Target, a methyltransferase FkbM domain-containing protein from Pseudomonadota: MFAGNLKPTSREIEVMGIKRKIFGYESDRYFGEIENHIANNTGLITEICCLKSPHVFLDIGANIGGTSLLAAASGAKIIAVEASPRNAELFRHTMKENNIEAELFQCAAGSGPSEVRFSETDFAAGSHVGREGEIAVQVRSIDSIVEDLDLHAVDLVKIDVEGYEAEVLRGAQRTLDHFKPVVVMEFNAYAIAMHTDESPRILADMVLDLAGEFEVDARGGMKVHNRETLESFMYQHMIHGCVNDLIWRPKN

Starting binder, a 124-residue nanobody: DVQLVESGGGLVQPGGSLRLSCAYSGSNVIILSIDWYRQAPGKERELVAGIPLAGPRAADSTNYADSVKGRFTISRDSAKNTVYLQMNSLKPEDTAVYYCNARVVGGLKLLDYWGQGTQVTVSS

Backbone model:
């Protein structure tokens, strides 16, 4: 019939010692376990928890707002981009309920003004750009968003868009070059291969072109990789589940 | 569990130098930064200097309170798990208990661990 079977609800979570409400769908396992999903991303929460006023956080792939809630509780200004109309609505409710001012752009972050197909999945974090997508969403570059807001700082950028990361970077070149923020970016060879025509190797090369090196949160601590160790990283990535968060900073 | 042990405090004449040490340890934790604080009699505890050890590249590099800039230097020896505060050109107003603080990520929040403090007295 129609989509009236989804019923949003709220849960209480604790971020930076403060209790906050987060909105999601009762049937969504991501929402039901959201504290664990965020906390398991040790590299990202490390960077977010050390933000303070007047730091600016760009949350690209903001989902239902969990990482933005944490960043706001740390004192950062929030600029969020979320392509899923469903997730964007939940994000707005979450920010409003907690009296958090956040700028939300309901679009996909990519290389230019355009339109793409997009899939909204039952697991909120699985929503992605893809030719099989049931809806159309607008694409905007990070550079255009930064210019529209006349931002004077960008301190941390999270990029987690389930395979569309290379397009995000192509649209962020001026922002990255000018502000040289810390970037925490999901590197997910499986999502890239499943949802795009992009090569995971090309994405890694783009990061190395911008930063010369990156860190990953590996078993036994943080590891640094560069062009000399890239093949070793790719091998370890592939045999250990095809998902890592890369932490890097554009070089001067 | 994080443990911090300060040492190196003592009595020194104005213009003198001291080096404070903060030995840190902890199993299966990530210590983000080690900061030195001080508390003079009748005053509130204040930040003196901080040094990042891991993680938060969006936050700060080494930093110093304005009152100690140019006189104090914070440094680390990762092989010895120790952070140092080299204090030069000491003044009577530097007299305080100096505390080592470790900032650690725990769950979705920051946790602070404190050492017991070491007394620095600058007097003729």
């Amino acid at each position: 019939m129609f989509a009236g079977n989804l019923k949003p609800t709220s849960r209480e979570i604790e971020v930076m010692g403060i209790k906050r409400k987060i909105f999601g769908y009762e049937s969504d396992r991501y929402f039901g376990e959201i504290e664990n999903h965020i906390a398991n991303n040790t590299g990202l929460i490390t960077e977010i928890c050390c933000l303070k006023s007047p730091h600016v956080f760009l949350d690209i792939g903001a989902n239902i707002g969990g990482t933005s809630l944490l960043a706001a509780a740390s004192g950062a200004k929030i600029i969020a981009v979320e392509a899923s109309p469903r997730n964007a609505e939940l994000f707005r409710h979450t920010m409003k309920e907690n009296n958090i001012e956040a700028e939300l752009f309901q679009c996909a972050a990519g290389s230019g003004p355009s339109e793409v197909r997009f899939s909204e999945t039952d697991f909120a974090a699985g929503s992605h750009v893809g030719r099989e997508g049931e809806i159309a969403v607008q694409v905007r570059s990070i550079d255009s968003i930064v210019e529209d807001l006349d931002l004077h700082a960008v301190d941390l950028v999270k990029i987690d868009v389930e395979g569309y990361e290379a397009e995000v970077l192509r649209g962020a070149q001026r922002t990255l070059d000018h502000f040289k923020p810390v970037v925490v970016m999901e590197f997910n060879a499986y999502a890239i291969a499943m949802h795009t025509d992009e090569s995971p190797r090309i994405l890694a090369d783009m990061v190395l072109d911008l930063a010369g090196e990156f860190e990953v949160d590996a078993r036994g601590g943080m590891k640094v990789h560069n062009r000399e160790t890239l093949e070793s990283f790719m091998y370890q990535h592939m045999i250990h589940g095809c998902v890592n968060d890369l932490i890097w900073r554009p070089k001067n | 569990d994080v443990q911090l042990v300060e040492s190196g405090g003592g009595l020194v004449q104005p213009g003198g130098s001291l080096r404070l040490s903060c030995a840190y340890s902890g199993s299966n934790v990530i210590i983000l930064s080690i900061d030195w604080y001080r508390q003079a009699p009748g005053k509130e505890r204040e930040l003196v200097a901080g040094i990042p050890l891991a993680g938060p590249r969006a936050a700060d590099s080494t930093n110093y309170a304005d009152s100690v800039k140019g006189r104090f230097t914070i440094s680390r020896d990762s092989a010895k798990n120790t952070v140092y505060l080299q204090m030069n050109s000491l003044k009577p107003e530097d007299t305080a208990v100096y505390y080592c603080n470790a900032r650690v990520v725990g769950g979705l929040k920051l946790l602070d661990y404190w050492g017991q403090g070491t007394q620095v007295t600058v007097s003729s």

The site examined comprised the target's helical residues from E35 to C50, the nearby E14–G17 segment, and strand residues including L156, V182, E215 and I247. Numbering is sequential along each chain and follows no antibody scheme. All structures were generated by modelling and all binding effects predicted from them; nothing was measured. The starting binder could not be placed reliably on the target and served as the first parent, the best design so far.

Owing to L32→I in CDR1 and V105→N in CDR3, the complex was predicted to weaken. Neither parent nor variant adopted a dependable binding mode, so contacts could not explain the difference. The edits were dropped.

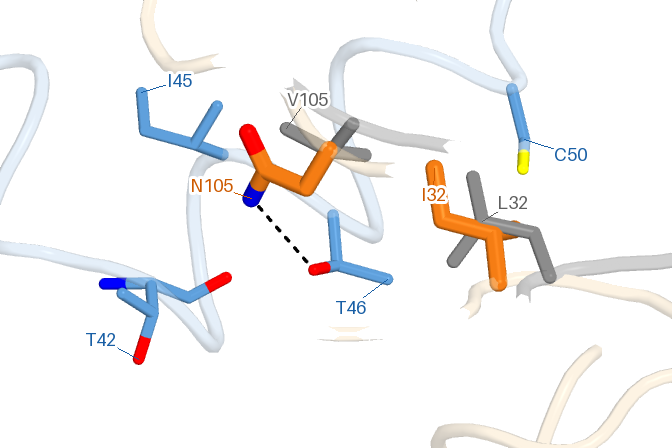
Binder edits V105→N and L32→I near target T42, I45, T46 and C50, with old side chains in gray, new ones in orange and target residues in blue. The close-ups each come from a single predicted structure, whose polar contacts are dashed; the text goes by what most predictions agree on, which may be fewer bonds.

Predicted binding after R57→I in CDR2 was better than that of the parent. A defined complex emerged, in which I57 made a backbone hydrogen bond to target E47 and rested against C50, L156 and V182. These largely nonpolar neighbours probably suited a compact hydrocarbon side chain better than a long, charged arginine. This variant became the parent.

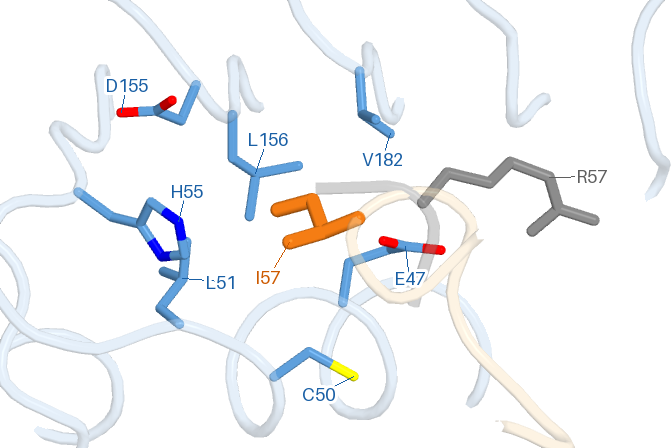
R57→I with target E47, C50, L156 and V182.

When I30→L, G55→S and K109→L were introduced, predicted binding was greatly weakened. In the parent, I30 lay against target T42 and T46, G55 in CDR2 grazed T46 and E47, and K109 in CDR3 brushed E14, M16 and G17. The variant had no reliable placement, and the loss could not be assigned to any one edit. The parent was retained.

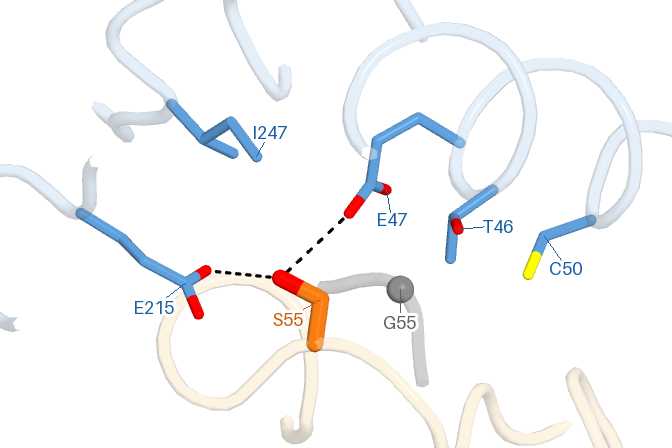
G55→S with target T46, E47 and C50.

After I30→L, L32→Y and A54→G, the binder was predicted to bind more loosely. The parent's L32 had been seated against target C49 and C50, while A54 only skimmed T46 and C50. The variant's position became uncertain. A bulky tyrosine may have fitted the cysteines poorly, or glycine may have loosened CDR2, but these effects were not separated. None of the edits was kept.

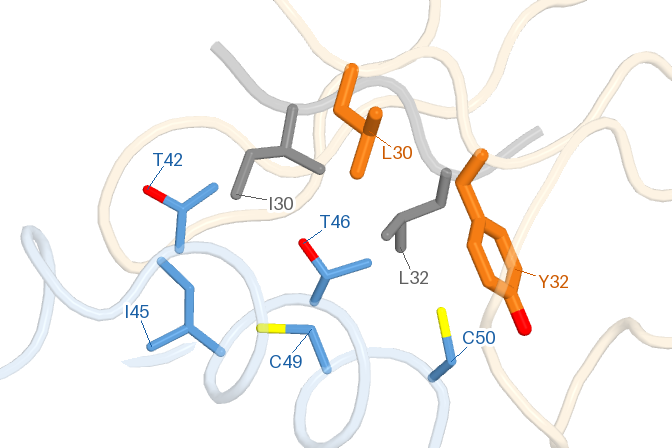
L32→Y and I30→L with target T42, T46, C49 and C50.

Owing to I30→L, P56→K and K109→Y, the modelled complex strengthened greatly. P56 had rested on target E47, V182 and I247. K56 kept the V182 and I247 contacts, made a backbone hydrogen bond to E47 and formed a salt bridge with E215. Lysine plausibly suited this spot because its hydrocarbon stem could cover nonpolar residues while its charged tip reached the glutamate.

In the same variant, Y109 hydrogen-bonded to target E14 and leaned on E14 and G17, L30 kept T46 but left T42, and I57 gained side-chain contact with E47. This comparison alone could not apportion the gain. All three edits passed into the new parent.

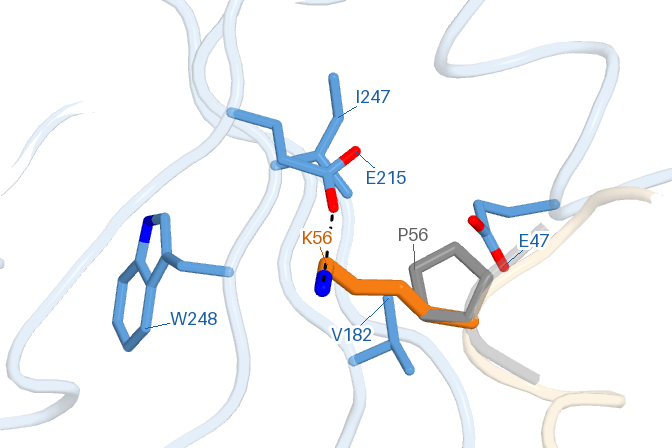
P56→K with target E47, V182, E215 and I247.

Computed binding after G55→E was far worse than that of the parent. G55 had made only glancing contact with target T46, E47 and C50, yet this single edit left the binder without a settled position. There may have been little room for a side chain, or the loop may have needed glycine's backbone freedom; an acid near E47 could have added repulsion. Glycine was retained.

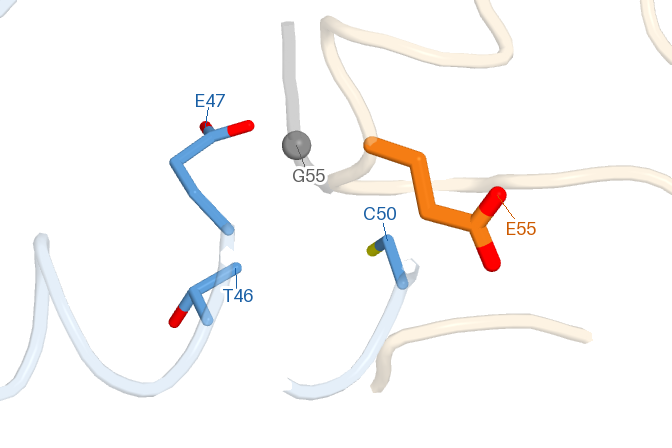
G55→E with target T46, E47 and C50.

When L30→F, Y109→L and L110→R were introduced, modelled binding was weakened. F30 touched target T42 in place of T46. L109 stayed against E14 but lost the tyrosine's hydrogen bond and its contact with G17. R110 kept M16 and exchanged the leucine's nonpolar contact with C49 for a hydrogen bond to that residue's backbone. A charged group may have been a poor fit between these sulfur-containing residues, although it was not tested alone. The parent was unchanged.

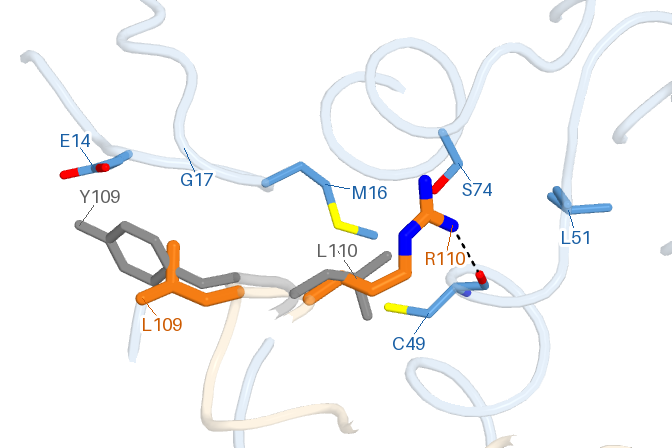
Y109→L and L110→R with target E14, M16, G17 and C49.

After V105→E and G107→W in CDR3, the binder was expected to bind far more loosely. V105 had lain against target C49, and G107 had just reached A39 and I45. No dependable complex was found for the variant. Either a charge against the cysteine or a large indole beside the helical surface could have been responsible. Both edits were discarded.

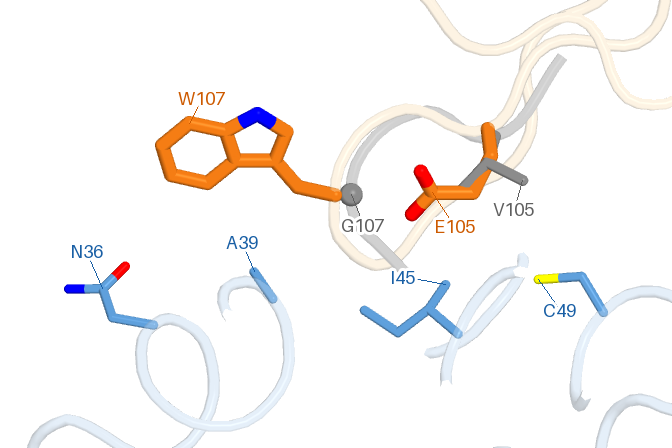
G107→W and V105→E with target A39, I45 and C49.

Owing to L32→Q, the complex was predicted to weaken greatly. Like the leucine, Q32 contacted target C49, and it added both contact with C50 and a hydrogen bond to the C49 backbone. In CDR3, however, L108 lost target A39, and Y109 lost G17 and its hydrogen bond to E14. Accommodating the polar amide apparently disturbed the fit elsewhere, at a cost greater than the local gain. Leucine was retained.

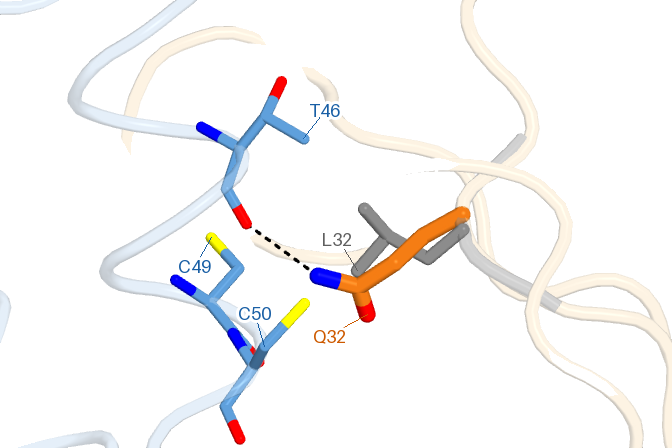
L32→Q with target T46, C49 and C50.

Predicted binding after L108→V was worse than that of the parent. L108 had nestled among target V15, E35, I38 and A39, with a backbone-to-backbone hydrogen bond to M16. Valine preserved that bond and the V15 and I38 contacts but no longer reached E35 or A39. Binder Y109 again lost G17 and its bond to E14. The shorter side chain seemed to underfill the space, and the edit was not kept.

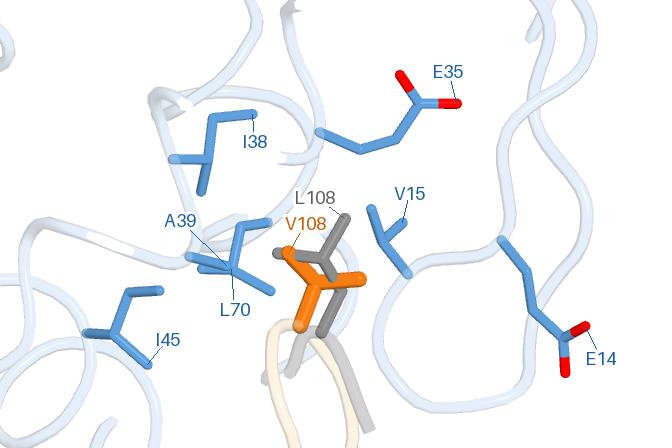
L108→V with target V15, E35, I38 and A39.

When L30→Y, L108→F and Y109→P were introduced, computed binding was greatly weakened. Y30 kept target T46. F108 contacted V15, E35 and I38 but lost A39 and the backbone bond to M16. P109 lay against M16, giving up E14 and G17, and binder V105 came away from C49. The larger ring or the rigid proline may have pushed CDR3 out of its backbone pairing with the target. The parent stood.

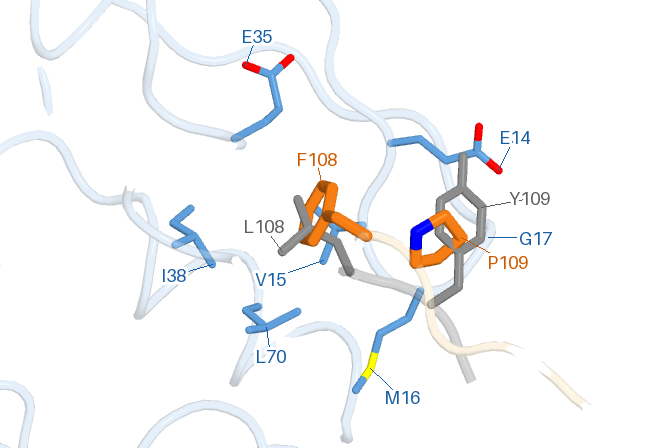
L108→F and Y109→P with target E14, V15, M16, E35 and I38.

After K56→R and L110→F, the binder was predicted to bind far more loosely. R56 retained the salt bridge to target E215, the backbone bond to E47 and the I247 contact, but lay against E47 in place of V182. F110 had the same partners as leucine, M16 and C49. Binder I57 gained target H55 but lost C50 and its own backbone bond to E47, and binder A58 also left C50. Preserving the charge was therefore not enough in this pair of edits, perhaps because the bulkier arginine displaced CDR2. Neither edit was carried forward.

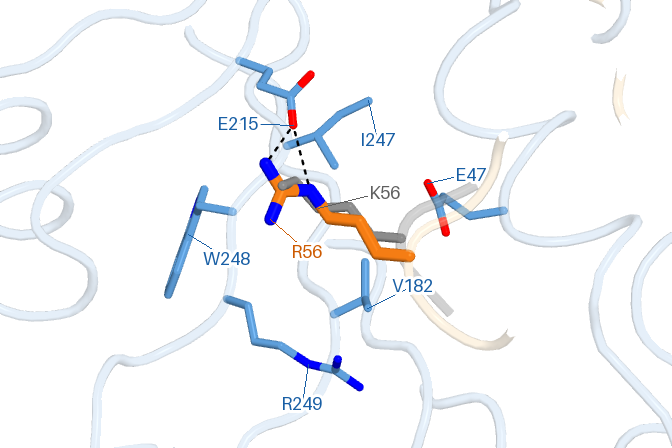
K56→R with target E47, V182, E215 and I247.

Owing to G55→K, V105→G and L108→F, the modelled complex weakened greatly. The variant could not be positioned with confidence. It placed a long side chain near target T46, E47 and C50, removed the valine that had covered C49, and enlarged the residue facing V15 and I38. Any of these could have contributed, and the parent was retained.

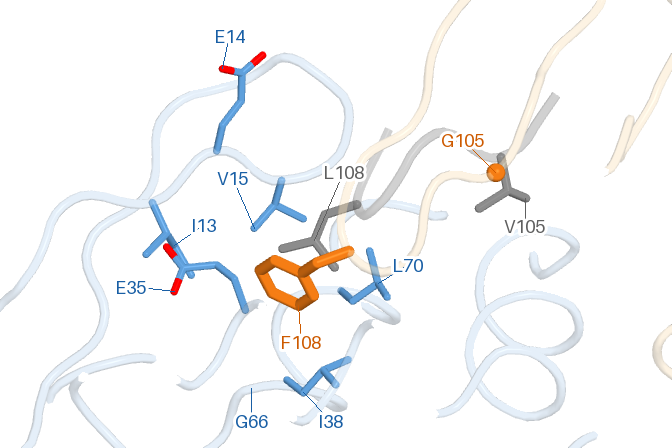
L108→F and V105→G with target V15, E35, I38 and L70.

Expected binding after L32→I, A54→L and L108→V was worse than that of the parent. I32 kept target C49, and L54, despite its size, still only grazed T46 and C50. Binder L30 shifted from T46 to T42. V108 again fell short of E35 and A39, so the outcome was consistent with the cost of that edit alone, which the other two did not make up. The variant was set aside.

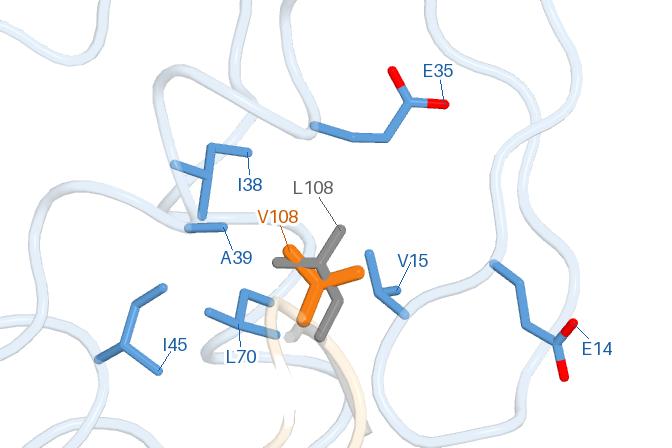
L108→V with target V15, E35, I38 and A39.

When L32→K, G55→R and L108→Q were introduced, predicted binding was greatly weakened, and no reliable binding mode remained. The leucines facing target C49 and the V15–I38 surface had become charged and polar, respectively, and G55 was again replaced. Because serine, glutamate, lysine and arginine at binder position 55 had all accompanied loss of a defined complex, size or backbone geometry seemed a likelier cause than charge, although only glutamate was tested alone. The edits were dropped.

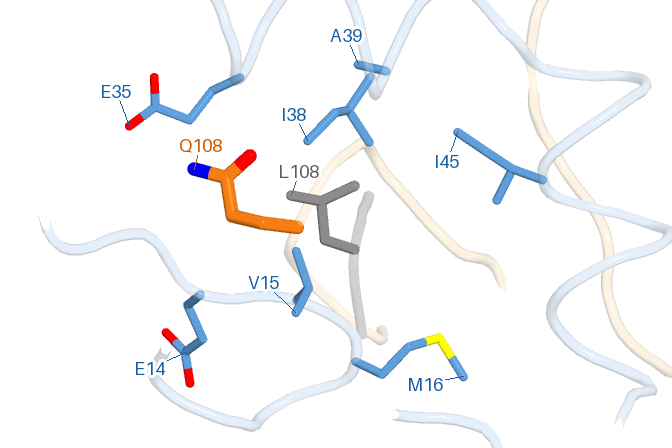
L108→Q with target V15, M16, E35, I38 and A39.

After L30→I and Y109→K, the binder was expected to bind more tightly. I30 contacted target T42 in place of T46, and K109 lay against M16, giving up the tyrosine's contacts with E14 and G17. Elsewhere, binder K56 gained target W248 and L108 gained L70, suggesting that closer seating of both loops outweighed the lost hydrogen bond. Both edits restored starting residues and were kept. The variant thus differed from the earlier R57→I parent only by P56→K, which identified that edit as the source of the large predicted gain over it.

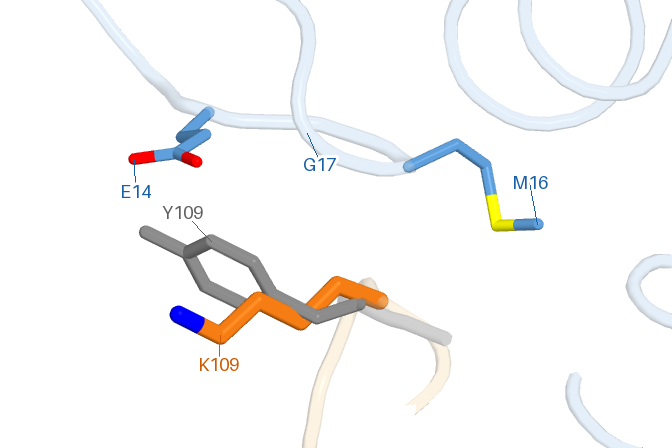
Y109→K with target E14, M16 and G17.

This last variant was the best overall. It differed from the start only by P56→K and R57→I, had a confidently modelled interface and was predicted to bind far better.

Final binder: DVQLVESGGGLVQPGGSLRLSCAYSGSNVIILSIDWYRQAPGKERELVAGIPLAGKIAADSTNYADSVKGRFTISRDSAKNTVYLQMNSLKPEDTAVYYCNARVVGGLKLLDYWGQGTQVTVSS

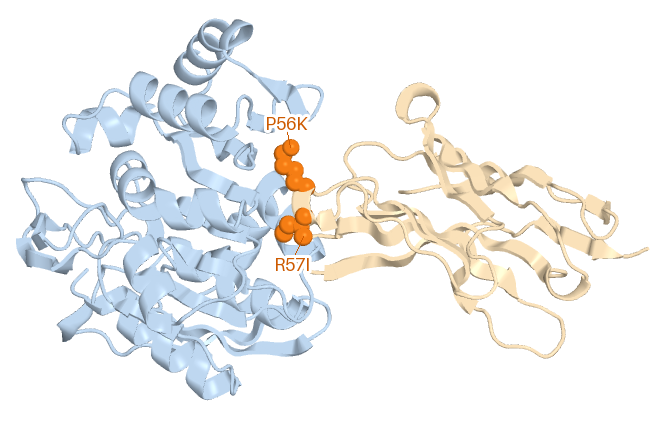
The final complex, with the target in pale blue, the binder in pale orange and side chains that differ from the start as orange spheres.

For this target, the predictions favored an interface carried mainly by binder positions 56, 57 and 108. Position 56 suited lysine, lying along target V182, I247 and W248 and pairing with E215. Position 57 suited a branched nonpolar side chain against C50, L51, L156 and V182, and both residues made backbone bonds to E47. Position 108 suited leucine, long enough to span target V15, E35, I38, A39 and L70 while its backbone paired with M16. Around these, the favored design held nonpolar L32, A58, V105 and L110 against target C49 and C50, with I30 on T42 and K109 on M16.

The predictions argued against replacing binder G55, returning arginine to 57, shortening 108 or putting glutamine at 32. Aromatic residues at 107, 108 or 110, arginine at 56 and charges at 105 or 110 also appeared only in poorer variants, though always alongside other edits. Overall, the models favored close nonpolar fit, intact backbone bonds and the salt bridge to E215 over added bulk or extra side-chain hydrogen bonds.